# Side-chain replacements in a minibinder against a putative quinol monooxygenase

The target is a putative quinol monooxygenase from Aliamphritea.

Target sequence: MAITRINQFQASSGNEENMQLFLLSLVPYISGSPGCISCEVLRNDDNPSQCIVLERWESKDAHRASVANFPQKDMHAAMVLFTTSPQGWYYSPVAEQAAI

Starting binder: MDRVILRTSSGDTLKIYLRDARSTGRSYRLDDPDIGLVFVRLLEKPGVIEVIVLFFEKVDGDEYKPKVKRFTAPASDPEAVIEID

Predicted starting complex, target first:
Amino acid sequence: MAITRINQFQASSGNEENMQLFLLSLVPYISGSPGCISCEVLRNDDNPSQCIVLERWESKDAHRASVANFPQKDMHAAMVLFTTSPQGWYYSPVAEQAAI
Amino acid sequence: MDRVILRTSSGDTLKIYLRDARSTGRSYRLDDPDIGLVFVRLLEKPGVIEVIVLFFEKVDGDEYKPKVKRFTAPASDPEAVIEID
Repeated sequence: MAITRINQFQASSGNEENMQLFLLSLVPYISGSPGCISCEVLRNDDNPSQCIVLERWESKDAHRASVANFPQKDMHAAMVLFTTSPQGWYYSPVAEQAAI
Repeated sequence: MDRVILRTSSGDTLKIYLRDARSTGRSYRLDDPDIGLVFVRLLEKPGVIEVIVLFFEKVDGDEYKPKVKRFTAPASDPEAVIEID
């Protein structure tokens, strides 16, 4: 039962590229975590200071375990890159959808 | 090339093997009192390996300053040694 996780990030002034590099550097960790199906970093073309990390997981528990295993000190150091704390939510398909 | 060695001015080192970085990519943490977090990406290009290092240098108190460094080394060398501070 796959679940989608979307995390939003807003770069602080002058840190747009640094934030993009940081998020890209997380992809190997996230992708290598047990239960991760996919991970992609996307930039808002209309507001390049804003990015999301789009993740697919086998379960919410798999995502929670990955977050719990990430060193909190390292995330704390990276907070200088953001204007506010990053936010994220789980998403499920609204209904069965046709494949294209 | 088999590996990249990152070094700090304090003498700490981090050894990264290309087979590990290419297949899964890894964030690596140097145990340095002035550098809290080091992330490394390796990119293979014709004849060279490009190394991108993002790290957070601890400044006063509980604050960090982000830095990015980019290095290029010949792919034919068995290893590259890169100073990151």

All structures and binding outcomes here are computed predictions, and none has been tested by experiment.

## The face of the binder's sheet

The first candidate carries R41K and F56H, and its predicted binding is weaker than that of the starting design. Binder R41, on strand 4, lies against target L24 and hydrogen-bonds to its backbone. Binder F56, on strand 5, covers a nonpolar helical patch made of target A77, A78, V80 and L81. The candidate has no reliable docked structure, so its new contacts are unknown. Histidine may be too polar for that patch, and lysine may not reproduce arginine's hydrogen bond, but the two effects cannot be separated. The starting design remains the incumbent.

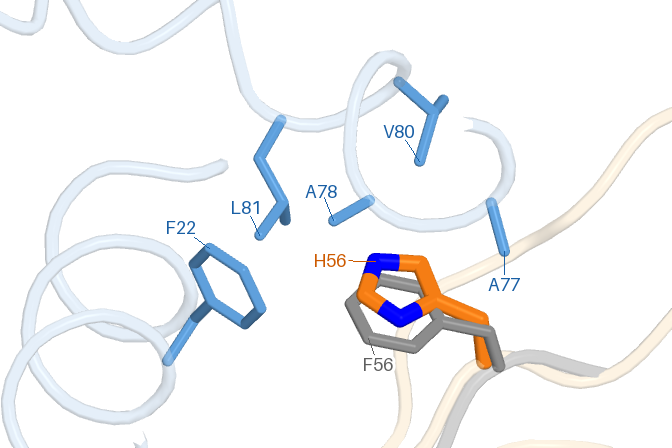
F56H, overlaid on the earlier design's pose near target F22, A77, A78, V80 and L81, with the old side chain gray, the new one orange and target residues blue. In every panel, a dashed line is a polar contact in that particular model; the text counts only contacts that most of the models share.

If F39N and I49V are introduced, the predicted verdict is an improvement. On strand 4, binder F39 packs against target F22, S25 and F70. Asparagine gives up the aromatic contacts, but stays against target S25 and hydrogen-bonds to it. Binder position 49, on strand 5, has no lasting contact with either side chain. Elsewhere, binder S27 gains a hydrogen bond to target S25, binder R41 and L54 pick up target L21 and N18 respectively, and binder V68 loses target L21. Polar partners plausibly suit the serine hydroxyl, though neither replacement is tested alone. Both are carried forward in the new incumbent.

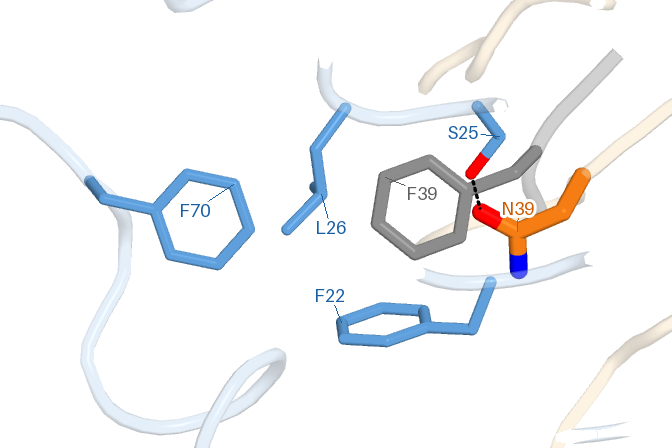
F39N beside target F22, S25, L26 and F70.

## The loop before strand 3, and strand 4

The likely effect of T24G is that binding gets weaker. Binder T24 sits in a loop and only grazes target L24, S25 and P28. Glycine still brushes the first two, and binder L37 gains contact with target F22. These small shifts explain little, although glycine may leave the loop too flexible. Threonine stays.

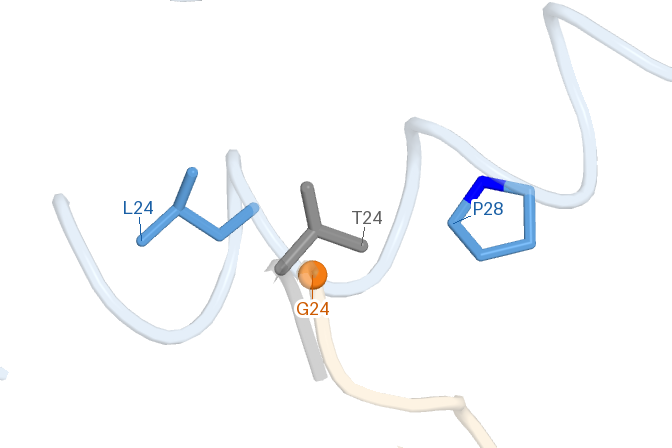
T24G near target L24 and P28.

For predicted binding to the target, L37Q is neutral. Binder L37, on strand 4, rests against target D74. Glutamine keeps that contact and adds a hydrogen bond to the same residue. An amide looks a better neighbor for a carboxylate, but the bond may only repay the cost of taking both groups out of water. The incumbent is unchanged.

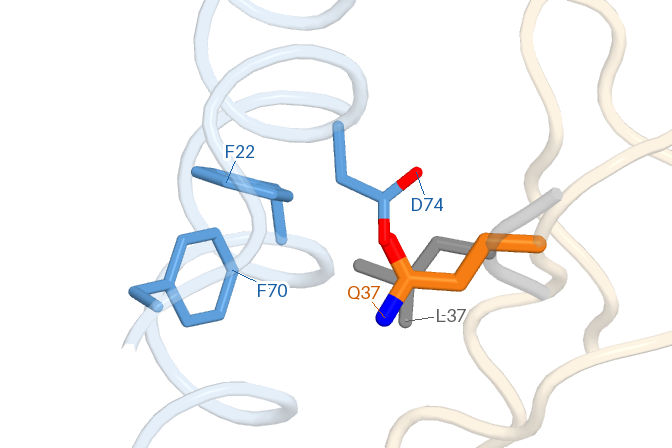
L37Q near target F22, F70 and D74.

Against the incumbent, G25P gives stronger predicted binding. Binder G25 makes only glancing contact from its loop, whereas proline packs against target L21, L24 and S25. Its neighbors, binder T24 and R26, now both rest on target P28, while binder P66 loses target L81. The proline ring probably helps by offering nonpolar surface to the helix and by stiffening the loop. G25P joins the incumbent.

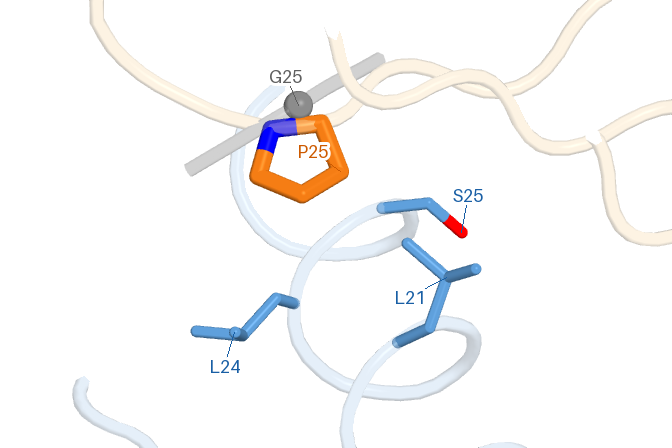
G25P against target L21, L24 and S25.

With T24D and I52V introduced together, the prediction is essentially no change. Aspartate gives up the packing of binder T24 on target P28 and finds no steady partner. Binder position 52, on strand 5, just brushes target L21 as either isoleucine or valine. Binder R29 also loses target P71, and binder R41 loses target L21. These contacts appear dispensable here, unless the replacements offset each other. Neither is kept.

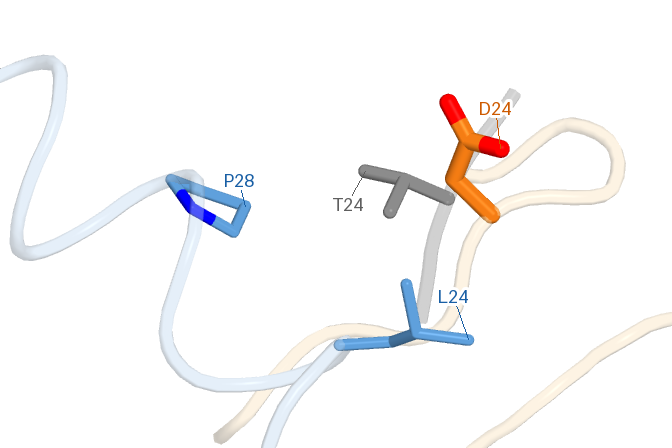
T24D near target L24 and P28.

G36S with L37F is likely to make binding weaker, even though both strand 4 positions gain contacts. Serine hydrogen-bonds to target D74, which glycine hardly reaches. Phenylalanine keeps leucine's contact with target D74, extends to target F22 and S25, and bonds to D74 through its own backbone. Binder P66 also regains target L81. However, binder R26 leaves target P28, and binder S27 loses its hydrogen bonds to target S25. The added bulk may displace strand 3, though the pair does not reveal which replacement is responsible. The incumbent stands.

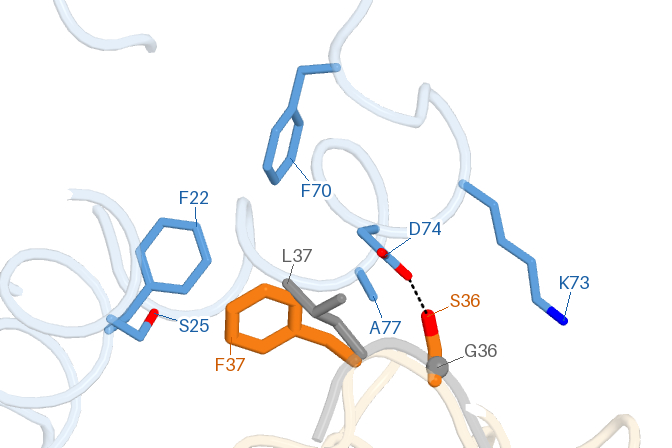
L37F and G36S among target F22, S25, F70, K73, D74 and A77.

## Strands 5 and 6 at the nonpolar patch

For binding to the target, P66F is predicted to be strongly detrimental. Binder P66, on strand 6, sits against target V80. With phenylalanine, the model cannot place the binder with confidence. The large ring may not fit, or the strand may depend on proline's backbone shape. Proline is retained.

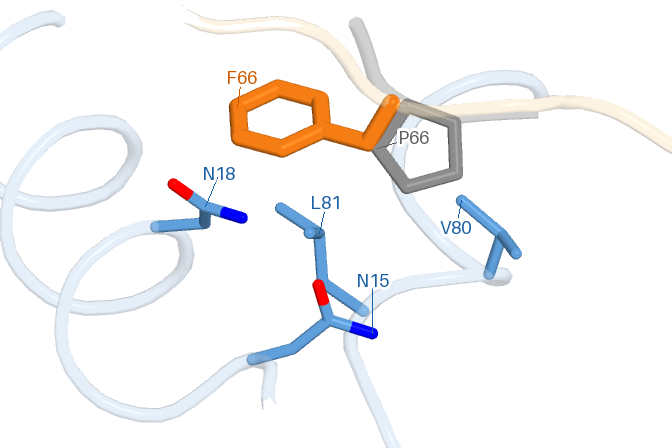
P66F near target N15, N18, V80 and L81.

Compared with the incumbent, F56M plus D62L is much weaker in predicted binding. Binder F56 at this stage touches target F22 as well as A77, A78, V80 and L81. Binder D62, on strand 6, lies against target H76 and hydrogen-bonds to it through both backbone and side chain. No dependable complex emerges for the candidate. Methionine lacks the flat, rigid face of phenylalanine, and leucine has no side-chain hydrogen bonding to offer, so either could contribute. Both are dropped.

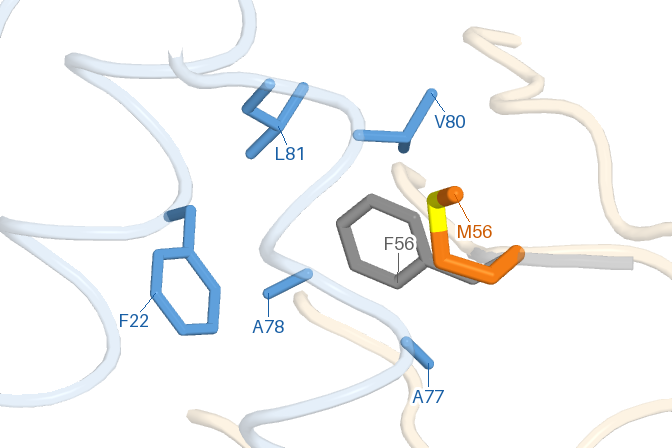
F56M, overlaid on the earlier design's pose, near target F22, A77, A78, V80 and L81.

## Strands 3 and 4 around target S25 and D74

If S27T is introduced, the computed verdict is a large impairment. Binder S27, on strand 3, hydrogen-bonds to both the side chain and the backbone of target S25. Threonine keeps the side-chain bond but loses the one to the backbone. Branching close to the main chain may spoil the local geometry, although the contact change seems small for so large an effect. Serine stays for now.

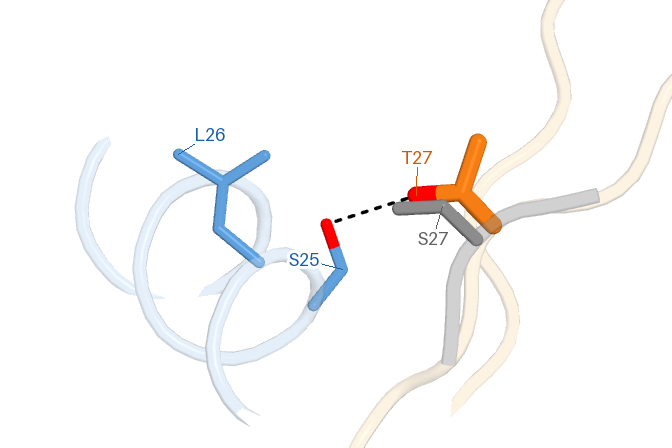
S27T beside target S25 and L26.

The expected effect of L37G is that binding gets stronger. The leucine's packing on target D74 gives way to a hydrogen bond from the glycine backbone. Binder I35 gains a backbone hydrogen bond to target K73, and binder P66 recovers target L81. Removing the side chain probably lets strand 4 approach the charged residues on this helix. That reading fits the lack of benefit from glutamine, and also the phenylalanine candidate, which makes a backbone bond to target D74 but keeps a bulky side chain. L37G is carried forward.

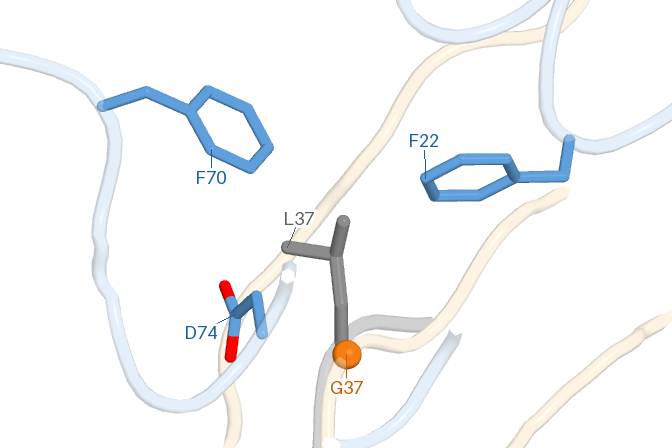
L37G near target F22, F70 and D74.

For binding to the target, S27Y is predicted to be beneficial. The serine's hydrogen bond to target S25 is exchanged for one between the two backbones. Tyrosine also packs against target S25, L26, F70 and D74, and hydrogen-bonds to D74, while binder L30 gains a backbone bond to target K73. Unlike threonine, tyrosine is unbranched next to the main chain and carries its bulk farther out. Its ring seems to suit the nonpolar surface and its hydroxyl the carboxylate, perhaps using room left by the earlier replacements on strand 4. This candidate becomes the incumbent.

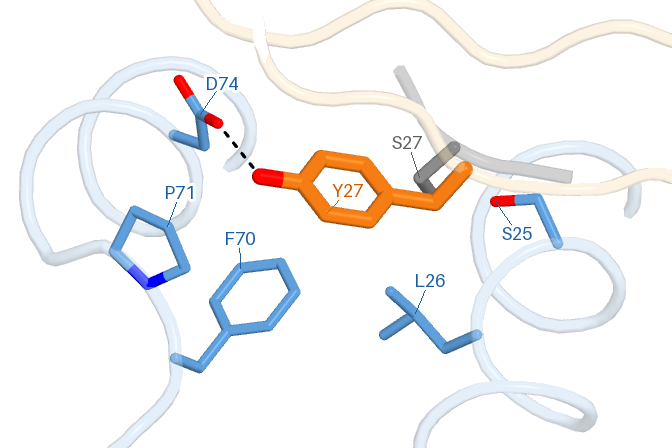
S27Y among target S25, L26, F70, P71 and D74.

## Strand 6 along the target's helices

P66W, set against the incumbent, is far weaker in predicted binding. Binder P66 now packs on both target V80 and L81, and tryptophan leaves the binding pose unresolved. As with phenylalanine, a nonpolar side chain is evidently not enough: crowding, loss of proline's backbone constraint, or both could be the cause. The incumbent keeps its proline.

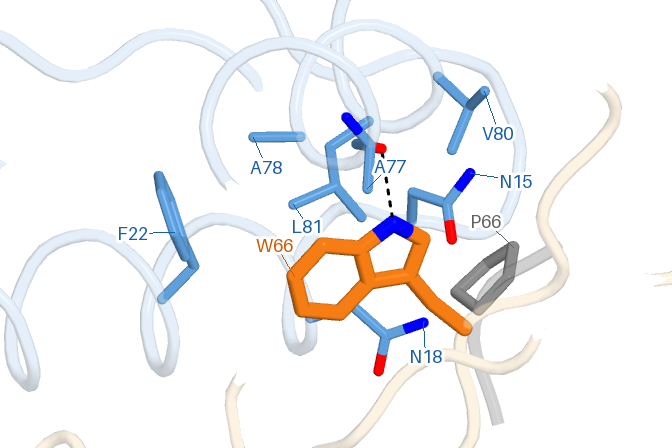
P66W near target N15, N18, F22, A77, A78, V80 and L81.

Introducing V68I brings no appreciable change in predicted binding. Binder V68, on strand 6, skims target N18. Isoleucine additionally skims target L21, and binder F56 picks up target F22. An extra methyl group at so loose a contact probably buries too little surface to matter. Valine stays.

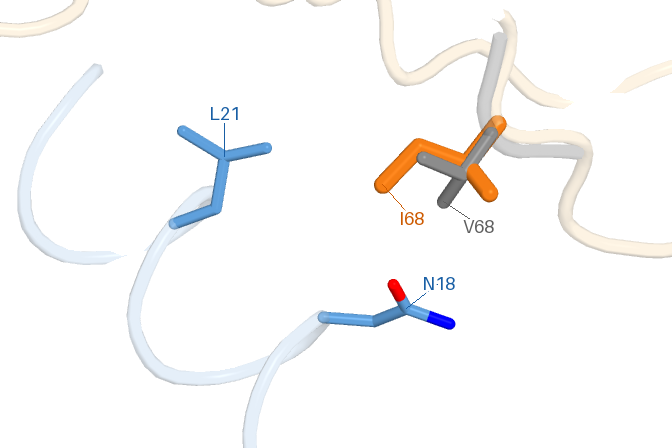
V68I near target N18 and L21.

## The loops and the adjoining strands

The likely effect of P25I with L30K is that binding gets much weaker. Binder P25 packs on target L21, L24 and S25, and the backbone of binder L30 bonds to target K73. Neither new loop residue holds a steady contact. Binder Y27 also loses its backbone bond to target S25 and its packing on target S25 and L26. New contacts from binder N39, R41 and I52, to target F22, L24 and L21 respectively, do not compensate. Isoleucine may fail to hold the loop as proline does, and lysine may be repelled by target K73, but their shares are unknown. Neither is adopted.

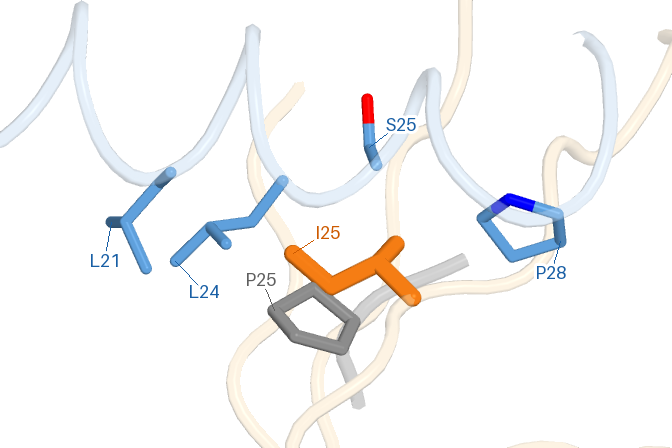
P25I near target L21, L24, S25 and P28.

For predicted binding, Y27R is detrimental. Arginine forms a salt bridge with target D74 and still touches target F70, but loses tyrosine's packing on target S25 and L26 and the backbone bond to S25. Binder R29, L30 and L54 also lose target P71, K73 and F22, respectively. A charge pair at one end apparently cannot replace the broad fit of the ring. Tyrosine is retained.

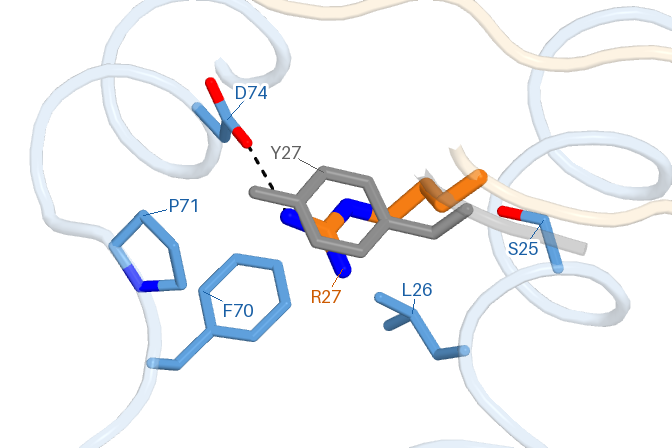
Y27R among target S25, L26, F70, P71 and D74.

## Contacts along both target helices

Relative to the incumbent, D32N with L54F gives far weaker predicted binding. Binder D32, in a loop, bonds to target K73 through its backbone. Binder L54, on strand 5, nestles against target N18, L21 and F22. The candidate yields no trustworthy pose. Phenylalanine may overfill the leucine's space, and asparagine removes a negative charge near the target lysine, but neither explanation is tested separately. The incumbent is unchanged.

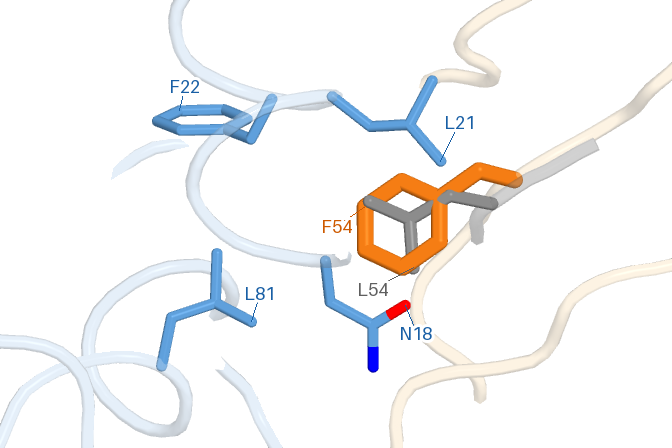
L54F near target N18, L21, F22 and L81.

If D62N is introduced, the computed verdict is no real change. In this incumbent, binder D62 makes only faint contact with target H76. Asparagine gains a backbone hydrogen bond to it, while binder L30 loses its backbone bond to target K73. The exchange may simply balance, and the charge at binder position 62 seems unimportant in this setting. Aspartate stays.

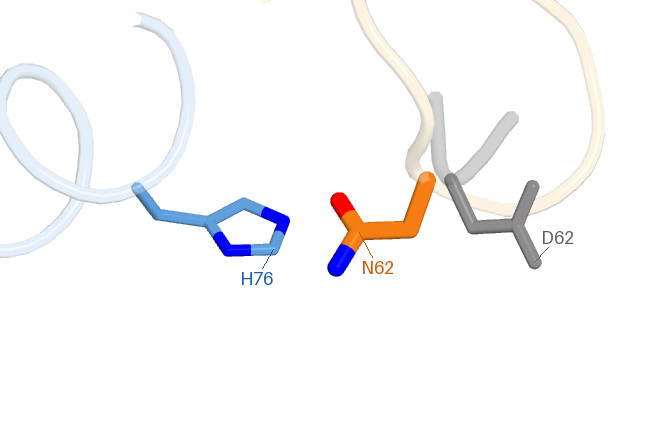
D62N beside target H76.

## What the target wants from a binder

The best design overall carries G25P, S27Y, L37G, F39N and I49V. It has a confidently modelled interface, and its predicted binding is far better than that of the starting design.

Final binder: MDRVILRTSSGDTLKIYLRDARSTPRYYRLDDPDIGGVNVRLLEKPGVVEVIVLFFEKVDGDEYKPKVKRFTAPASDPEAVIEID

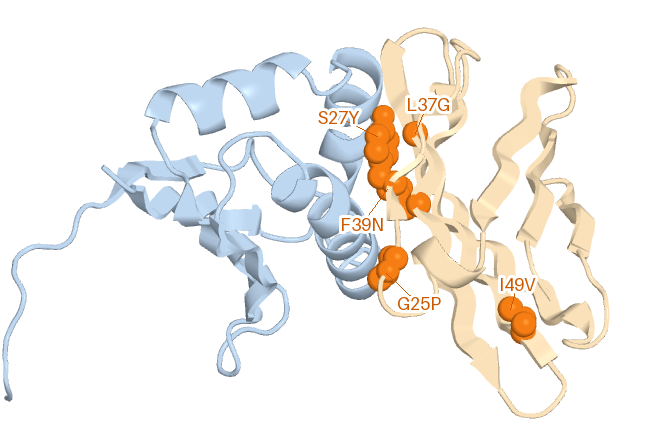
The final complex, with the target pale blue, the binder pale orange and the side chains that differ from the start shown as orange spheres.

Along the target helix bearing L21 and S25, the predictions favor a compact, rigid proline at binder position 25. At binder position 27 they favor tyrosine, which spans target S25, L26 and F70 and hydrogen-bonds to target D74. Binder N39 gives target S25 a polar partner, although its benefit is seen only together with I49V.

Near target K73 and D74, the predictions favor a close approach by the main chain. Glycine suits binder position 37, and the backbones of binder L30, D32 and I35 bond to target K73. Extra side-chain bonds to target D74 are no guarantee of a gain.

The nonpolar contacts appear best left as they are, with binder L54 on target L21 and F22, and binder F56 and P66 on the patch around target V80 and L81. The evidence for L54 and F56 comes only from paired replacements. Conservative changes at binder positions 62 and 68 make little predicted difference.

In the designs where they were tried, the predictions disfavor large aromatics at binder position 66, threonine or arginine at 27, and glycine at 24. More broadly, they disfavor new contacts that come at the cost of strand 3's hold on target S25.